# Designing a nanobody against a bacterial DUF1311 domain-containing protein

The target is a DUF1311 domain-containing protein from Bacteria.

Target sequence: MLFVLPGQGVGEEKGEKHPIDVWVDKCFDQAPQEYSLTQDLAILKCLAQAYEMWDKELNKVYKKLMQQLNRTEKKLLKDSQRKWLVYRDAEFKFIDTWQDLPGFDAAFLRYTRKIEIIRSRVSQLELYLRKDTEE

Starting nanobody, numbered sequentially from its first residue: QVKLEESGGGLVQAGGSLRLSCAASGRTSDLFKMGWFRQTPGKERELVAAIYWRLGSTHYADSVKGRFTISRDNAKSTVYLQMNSLKPEDTAVYYCAALLYLAGAYYWGPGTQVTVSS

Structure prediction before any mutation:
Amino acid sequence: MLFVLPGQGVGEEKGEKHPIDVWVDKCFDQAPQEYSLTQDLAILKCLAQAYEMWDKELNKVYKKLMQQLNRTEKKLLKDSQRKWLVYRDAEFKFIDTWQDLPGFDAAFLRYTRKIEIIRSRVSQLELYLRKDTEE
Amino acid sequence: QVKLEESGGGLVQAGGSLRLSCAASGRTSDLFKMGWFRQTPGKERELVAAIYWRLGSTHYADSVKGRFTISRDNAKSTVYLQMNSLKPEDTAVYYCAALLYLAGAYYWGPGTQVTVSS
């Protein structure tokens, strides 16, 4: 039985944002300051880039985790991830089809809902990562 | 999760002024946009004014431009609507709304009645 040492197993704390979320805040801050189509497009570009950053982060975390796993664990995680990708694609299709708002706000929410699906999976996989420790 | 509370509604004569306030509480760190909608019985909610939380840029419906001013206090997570030169057609329930980046949804306040008598 493994015991968790004091101060271990705690994720991001005290209101600190993930570096990608910090990047998004800064990207939004750099948008044109006047209300316009140009401002709206700059915001959506930030979200498109955030989506790509989260997708890359997912692949990075998955590969790092796979390097830590034994043969049986690798097989189980690979199957879990394959099934998660099927879920992701189905949910993305629903998000793209569901009409709840017009215009910019709809596009904004479609991006943020998709980003959250990926972000949530990253967070889940990060819980499985072993930190470097000397034994 | 965010909770919105409006205040400042009431009865006023045409030509008068009112100031609405809306305080956001809960997880407000990812507020993207806040604003005001209004609704009369039998009609859909219509946008009155919006403010982009971090940028400070504002947008107004044509019917209120020059009469209404939206502003914010970021430290208090509060948005204000200064309504001047009020007309009977401004009579409605006014709803505060917030759009958050991570929540993927609009949040709505319970609404406050504004009545402008002729």

Every complex and every binding outcome described here was computed from models of the two proteins together; none was measured.

## Trial 1: p.Leu99Ile

Leu99 sits in CDR3 of the binder, where it packed against target Phe108 and Leu109. The mutation kept the side chain greasy and the same size, but moved its branch point closer to the backbone.

Predicted affinity was about level with the starting design, which therefore remained the working design. Ile99 still covered Phe108 but exchanged Leu109 for Asp105. One aliphatic side chain replaced another of equal size, which probably explains the small effect.

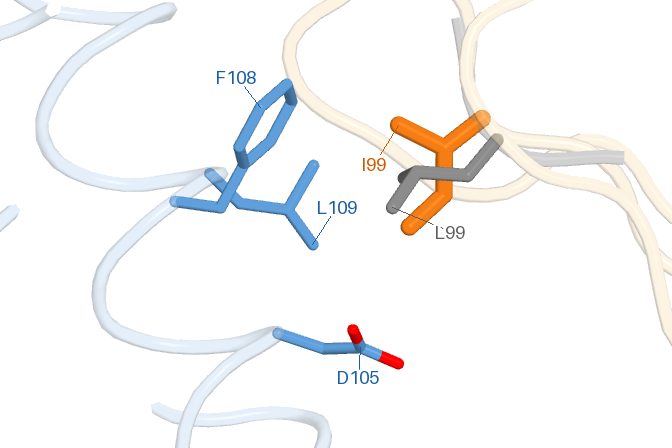
Binder p.Leu99Ile, with the old side chain in gray, the new one in orange and target residues Asp105, Phe108 and Leu109 in blue. Here and below, any dashes link polar atoms that lie close in one sampled model; the text counts only contacts that most of the models share.

## Trial 2: p.Tyr52Arg + p.Leu102Gly

Tyr52, in CDR2, packed on target Tyr35 and hydrogen-bonded to Asp40. Leu102, in CDR3, lay against target Arg119. The first mutation brought in a positive charge; the second removed a side chain altogether.

The pair outperformed the working design in silico and became the new working design. Arg52 formed a salt bridge with Asp40, hydrogen-bonded to Tyr35 and Gln39, and packed on Tyr35 and Phe104. Gly102 kept only slight contact with Glu116 and Arg119. A positive charge facing Asp40 is a plausible source of the gain, though the trial did not separate the two mutations.

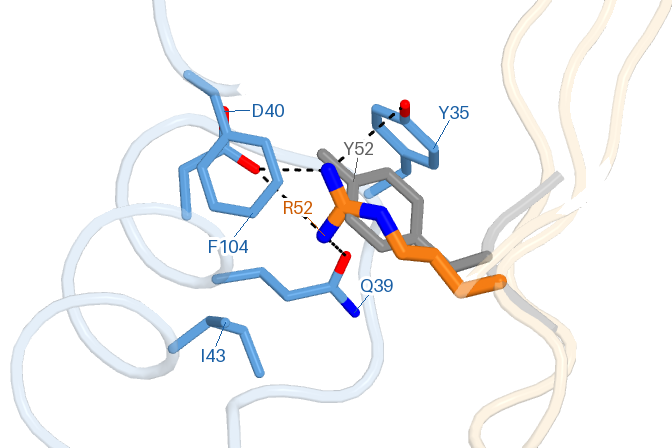
Binder p.Tyr52Arg beside target residues Tyr35, Gln39, Asp40, Ile43 and Phe104.

## Trial 3: p.Lys33His + p.Leu100Ile

Lys33, in CDR1, held a salt bridge with target Asp105. Leu100, in CDR3, made only marginal contact with Phe108.

Predicted affinity fell, and the working design stayed as it was. His33 kept a hydrogen bond to Asp105 but not the salt bridge, while Ile100 touched Phe108 as lightly as leucine had. Arg52 also lost its packing on Phe104. Histidine is largely uncharged at neutral pH, so a weaker attraction to Asp105 may account for the drop.

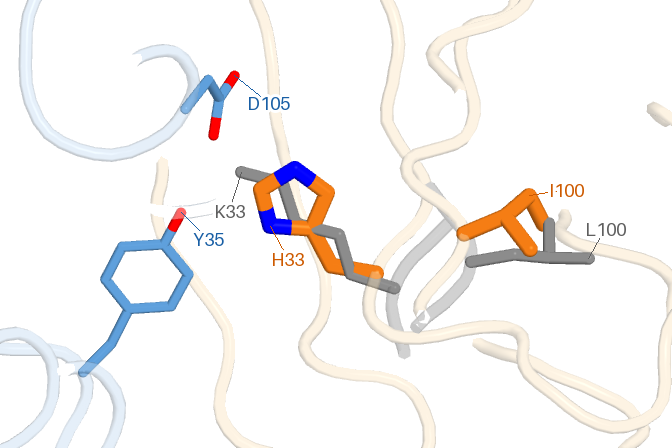
Binder p.Lys33His and p.Leu100Ile, with target residues Tyr35 and Asp105.

## Trial 4: p.Leu99Phe + p.Gly104Lys

Both positions are in CDR3. Leu99 packed on target Phe108 and Leu109, and Gly104 gave a backbone hydrogen bond to target Arg113. The mutations put a bulky ring at the first and a long, positively charged chain at the second.

The double mutant fell far behind in silico and was not carried forward. The model could not place it reliably on the target, so there are no new contacts to interpret. Lysine near Arg113 would set two positive charges close together, and that repulsion may have contributed, as may the larger ring.

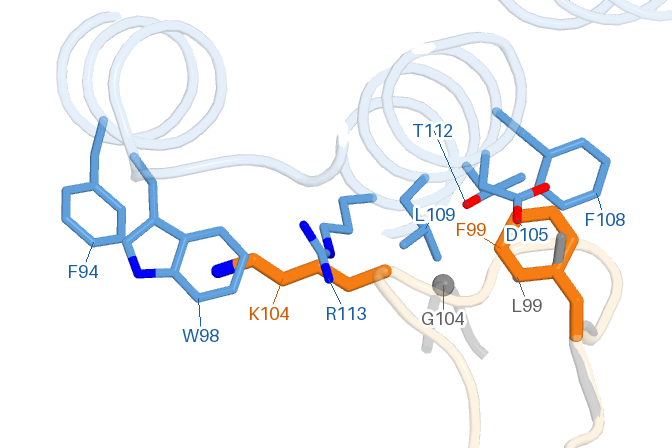
Binder p.Leu99Phe and p.Gly104Lys laid onto the earlier design's pose, near target residues Phe94, Trp98, Asp105, Phe108, Leu109, Thr112 and Arg113.

## Trial 5: p.Arg27Val + p.Phe32Leu

Both residues belong to CDR1. Arg27 lay against target Glu12. Phe32 was buried among target Phe28, Ile43, Phe104 and Phe108. The mutations removed a charge and an aromatic ring.

Predicted affinity dropped sharply, and the working design was retained. Again the model settled on no trustworthy placement. Leucine is still hydrophobic but fills less space than phenylalanine and cannot stack as a ring, which may matter in so aromatic a pocket. The loss of Arg27 could also have played a part.

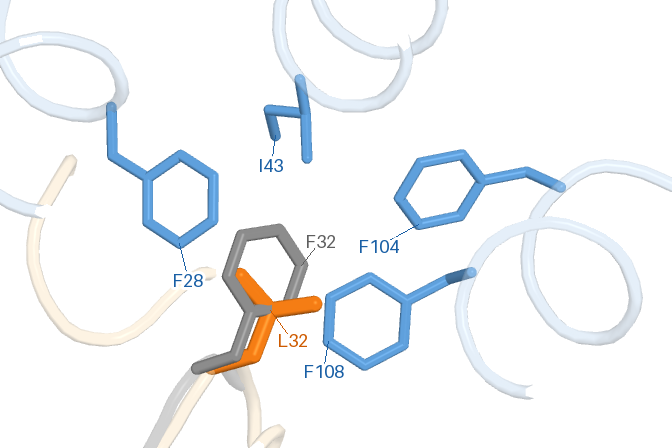
Binder p.Phe32Leu in its setting of target residues Phe28, Ile43, Phe104 and Phe108.

## Trial 6: p.Arg52Gly + p.Leu55His

These CDR2 mutations removed the Arg52 side chain, with its salt bridge to target Asp40 and its contacts to Tyr35, Gln39 and Phe104, and replaced Leu55, which packed on target Asp29 and Gln39, with a polar ring.

The variant underperformed the working design in silico and was set aside. Gly52 made no lasting contact with the target. His55 hydrogen-bonded to the backbone of Phe28 and packed on Asp29 and Gln33, while neighboring Ser57 lost its hydrogen bond to Gln39. Giving up the charge opposite Asp40 is a likely cost, although the histidine may have added to it.

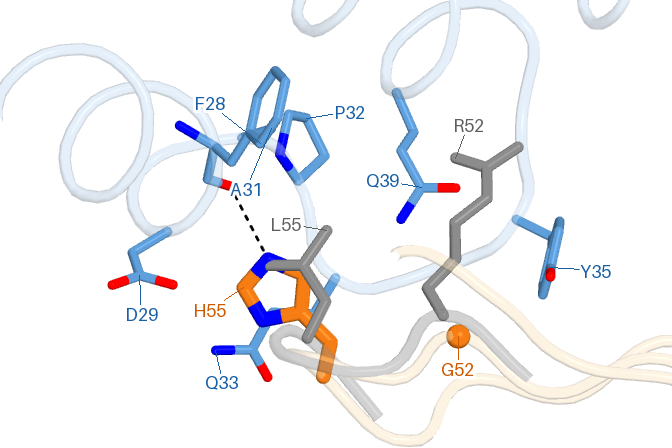
Binder p.Arg52Gly and p.Leu55His, with target residues Phe28, Asp29, Ala31, Pro32, Gln33, Tyr35 and Gln39.

## Trial 7: p.Tyr101Leu + p.Gly104Glu

Tyr101, in CDR3, packed on target Val24, Phe28, Leu47 and Thr112 and hydrogen-bonded to Asp21 and Arg119. Gly104 still offered its backbone hydrogen bond to Arg113.

Predicted affinity fell steeply, so neither mutation was kept. Leu101 reached only Phe28 and Phe108, and Glu104 merely brushed Trp98, Leu109 and Arg113. Leucine has neither tyrosine's ring nor its hydroxyl, a probable part of the loss; the share due to Glu104 is unknown.

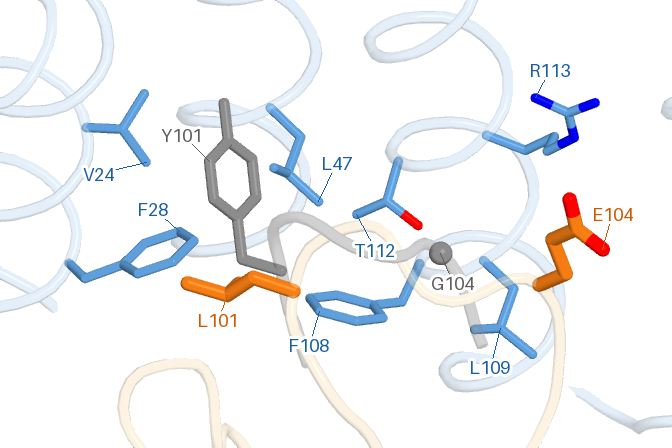
Binder p.Tyr101Leu and p.Gly104Glu among target residues Val24, Phe28, Leu47, Phe108, Leu109, Thr112 and Arg113.

## Trial 8: p.Leu99Ile + p.Gly104Asn

The first mutation returned from trial 1, now combined with a small polar side chain at position 104. As before, Leu99 packed on target Phe108 and Leu109, and Gly104 hydrogen-bonded through its backbone to Arg113.

The combination underperformed in silico, and the working design did not change. Ile99 again turned to Asp105 and Phe108. Asn104 packed on Arg113 without the former backbone hydrogen bond, though Ala103 gained one to Thr112. Since p.Leu99Ile alone had been nearly neutral in the starting design, asparagine is the likelier burden, but the background had changed since then.

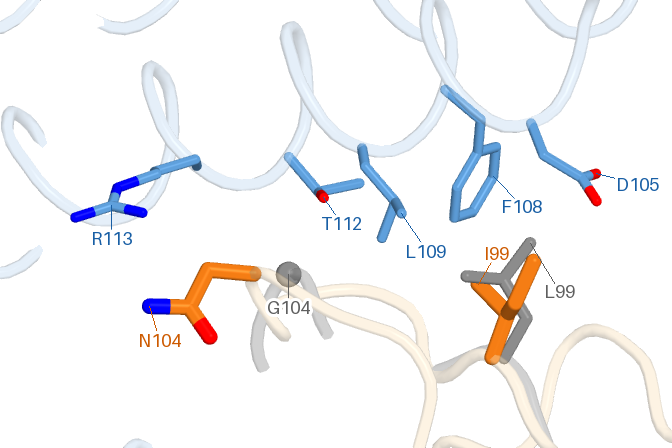
Binder p.Leu99Ile and p.Gly104Asn, with target residues Asp105, Phe108, Leu109, Thr112 and Arg113.

## Trial 9: p.Ala103Gly + p.Gly104Pro

Ala103 had no steady contact with the target, while its CDR3 neighbor Gly104 made the backbone hydrogen bond to Arg113. The mutations moved the glycine one place back and followed it with a proline.

Predicted affinity rose, and this became the working design. Both new residues touched the target only lightly, Gly103 at Leu109 and Arg113, Pro104 at those two and Trp98. The hydrogen bond to Arg113 disappeared, as did the one from Tyr101 to Asp21. Elsewhere, Lys33 gained a hydrogen bond to Tyr35, and Leu55 moved from Asp29 to Phe28. These mixed changes do not clearly explain the gain.

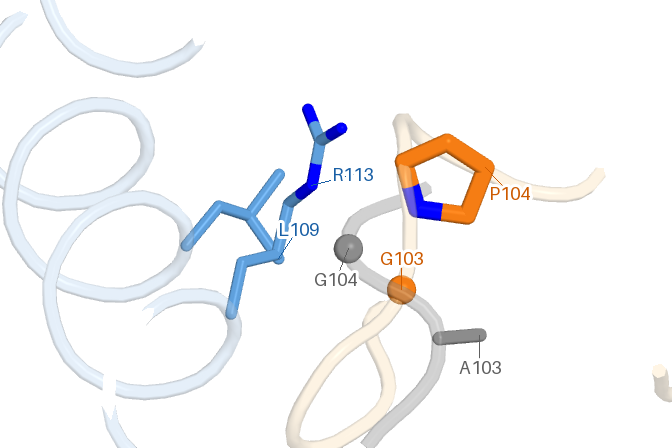
Binder p.Ala103Gly and p.Gly104Pro, the old binder laid onto the new pose, near target residues Leu109 and Arg113.

## Trial 10: p.Tyr101Trp

In the working design, Tyr101 packed on target Phe28, Phe108 and Thr112. This single mutation exchanged it for the largest aromatic side chain.

The variant outperformed its parent in silico and became the working design. Trp101 packed on Val24, Phe28, Leu47, Thr112, Ile115 and Glu116, and hydrogen-bonded to Glu116. The larger ring system probably covers more of this mostly hydrophobic surface, and with no second mutation present, the predicted gain belongs to tryptophan.

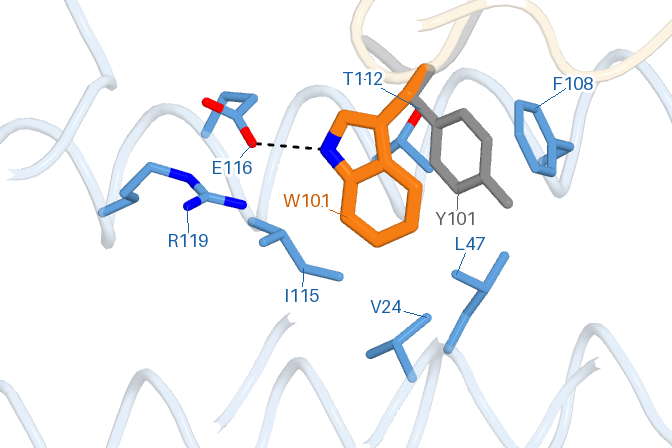
Binder p.Tyr101Trp, with target residues Val24, Leu47, Phe108, Thr112, Ile115, Glu116 and Arg119.

## Trial 11: p.Leu55His + p.Trp101His

Leu55 now packed on target Phe28, Gln39 and Ile43, and Trp101 had the broad contacts just described. Both became histidine.

Predicted affinity fell by a wide margin, and the working design stood. His55 hydrogen-bonded to the backbone of Phe28 and packed on Gln33. His101 hydrogen-bonded to Asp25 and kept only Phe28 and Phe108 as packing partners. Two smaller, more polar rings probably suit these greasy contacts poorly, though their separate costs cannot be told apart.

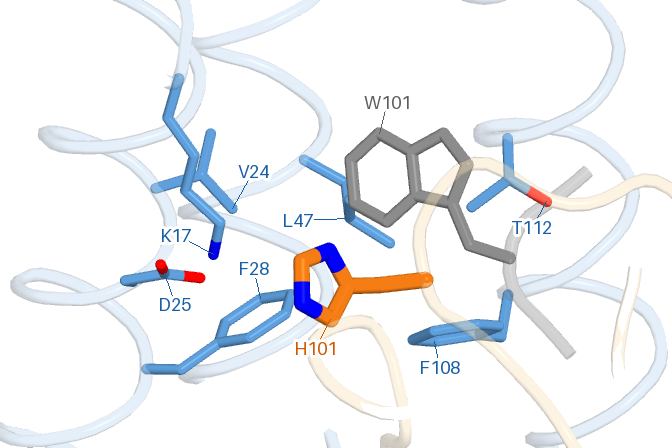
Binder p.Trp101His, with target residues Lys17, Val24, Asp25, Phe28, Leu47, Phe108 and Thr112.

## Trial 12: p.Trp101Tyr + p.Tyr106Ser

The first mutation restored the earlier tyrosine. The second shortened Tyr106, a CDR3 residue that packed on target Leu101 and Asp105 and hydrogen-bonded to Asp105.

The pair did far worse in silico and was dropped. The binder shifted on the target: Tyr101 hydrogen-bonded to Asp21 and Arg119 and still packed widely, while Ser106 moved to Leu109 and Arg113. Trial 10 had already favored tryptophan over tyrosine, so part of the fall was expected; losing the aromatic ring at 106 may account for more.

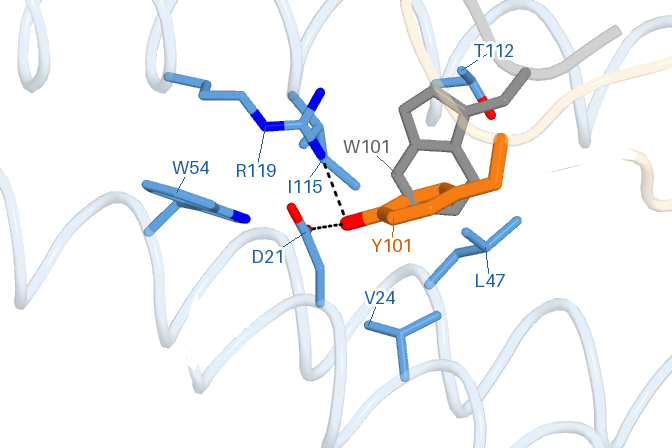
Binder p.Trp101Tyr, with target residues Asp21, Val24, Leu47, Trp54, Thr112, Ile115 and Arg119.

## Trial 13: p.Leu55Val + p.Pro104Ile

Leu55 packed on target Phe28, Gln39 and Ile43; Pro104 lightly touched Trp98, Leu109 and Arg113. Both replacements were hydrophobic.

Predicted affinity dropped severely, leaving the working design in place. Val55 was left with a faint contact to Asp29, whereas Ile104 packed on Arg113. Valine is shorter than leucine and may not reach the same surface, but the trial cannot divide the loss between the two positions.

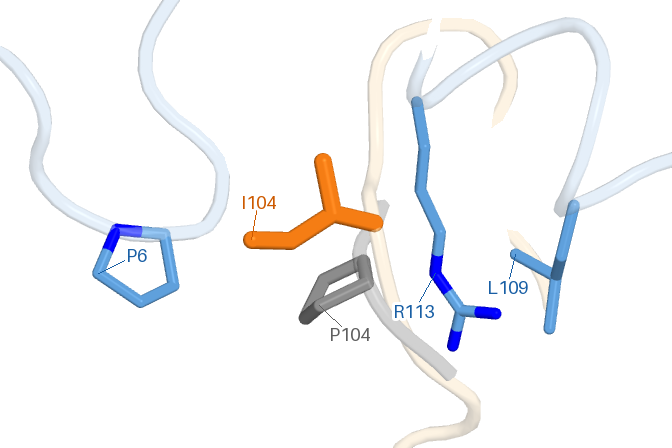
Binder p.Pro104Ile, the old binder laid onto the new pose, with target residues Pro6, Leu109 and Arg113.

## Trial 14: p.Leu55Ala + p.Gly102Thr

Leu55 was cut back to a methyl group, and Gly102, whose backbone hydrogen-bonded to target Thr112, received a branched polar side chain.

The result was again far below the working design in silico, and neither mutation was adopted. Ala55 grazed Gln33, and Thr102 packed on Arg119 in place of the hydrogen bond to Thr112. Lys33 also lost its hydrogen bond to Tyr35. Alanine's small size is a reasonable partial explanation, with Thr102 a possible contributor.

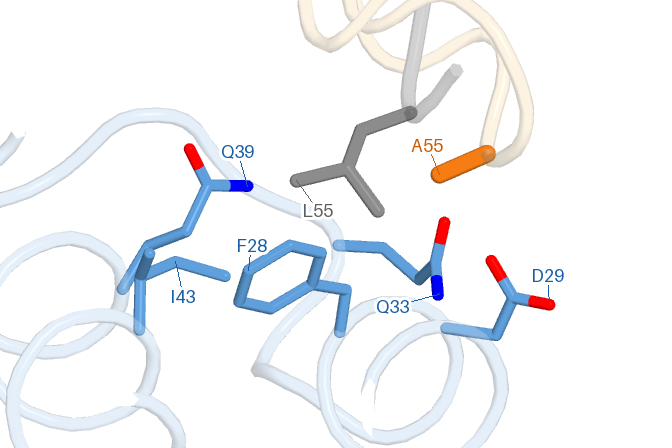
Binder p.Leu55Ala, with target residues Phe28, Asp29, Gln33, Gln39 and Ile43.

## Trial 15: p.Arg54Asn + p.Thr58Lys

Arg54, in CDR2, packed on target Asp25 and formed a salt bridge with Asp29. Thr58 made slight contact with Tyr35.

Predicted affinity hardly moved, and the working design was kept. Asn54 had no steady partner, and Lys58 touched Tyr35 as faintly as threonine had. The lost salt bridge may contribute little, or Lys58 may have offset it; the contacts do not decide.

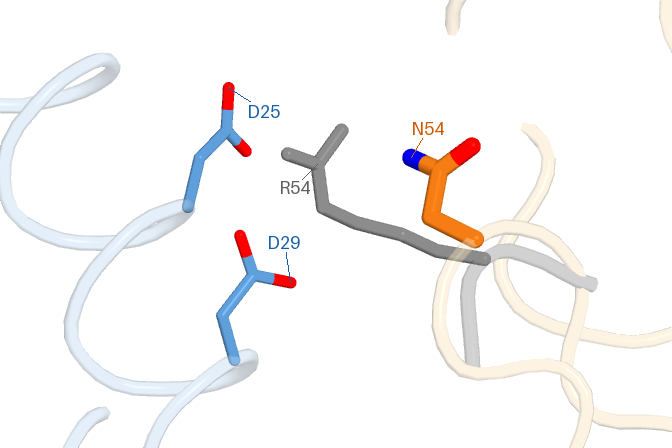
Binder p.Arg54Asn, with target residues Asp25 and Asp29.

## Trial 16: p.Arg54Tyr + p.Trp101Phe

Arg54 again began with its contacts to target Asp25 and Asp29, and Trp101 with its wide hydrophobic footprint and hydrogen bond to Glu116. Both mutations introduced uncharged aromatic rings.

The variant fell far short of the working design in silico and was rejected. Tyr54 packed on Met1, Leu2 and Phe3 at the start of the target chain. Phe101 touched Phe3, Leu5, Leu47, Phe108, Thr112 and Ile115, but lost Val24, Phe28 and Glu116. Phenylalanine is smaller than tryptophan and cannot hydrogen-bond through its side chain, a likely part of the deficit.

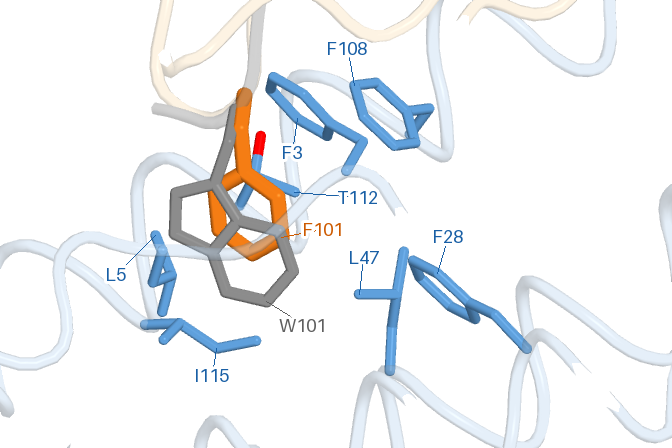
Binder p.Trp101Phe, with target residues Phe3, Leu5, Phe28, Leu47, Phe108, Thr112 and Ile115.

## The final design

The best design overall was the one reached in trial 10, carrying p.Tyr52Arg + p.Tyr101Trp + p.Leu102Gly + p.Ala103Gly + p.Gly104Pro. Its predicted affinity was far above that of the starting nanobody.

Final nanobody: QVKLEESGGGLVQAGGSLRLSCAASGRTSDLFKMGWFRQTPGKERELVAAIRWRLGSTHYADSVKGRFTISRDNAKSTVYLQMNSLKPEDTAVYYCAALLWGGPAYYWGPGTQVTVSS

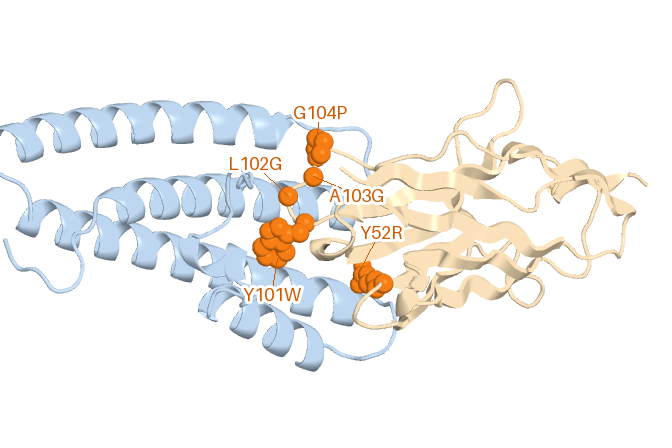
The whole final complex, with the target in pale blue, the binder in pale orange and the side chains that differ from the start as orange spheres.

## What this target wants from a binder

The predictions favor a large aromatic side chain at binder position 101, against target Val24, Phe28, Leu47, Thr112 and Ile115. Tryptophan has the clearest support, because it was tested alone; leucine, histidine, tyrosine and phenylalanine all appeared in losing pairs. Nearby, Phe32 fills a pocket lined by Phe28, Ile43, Phe104 and Phe108, and is best left aromatic.

Positive charge appears to suit positions 52 and 33, which face target Asp40 and Asp105. Arg54 also pairs with an acid, Asp29, but looks more replaceable. Leucine is the safest choice at 55, since histidine, valine and alanine all came with losses, though always alongside another mutation. At 99, leucine and isoleucine seem nearly interchangeable, while phenylalanine is doubtful. Tyr106 is worth keeping for its contacts with Leu101 and Asp105.

At 102 to 104, the predictions favor the Gly-Gly-Pro stretch. Lysine, glutamate, asparagine and isoleucine at 104 all belonged to losing pairs, so added side chains there deserve caution, even though the contacts do not show why proline does well. Above all, avoid shrinking the hydrophobic residues at the center of the interface or removing the charges that face Asp40 and Asp105.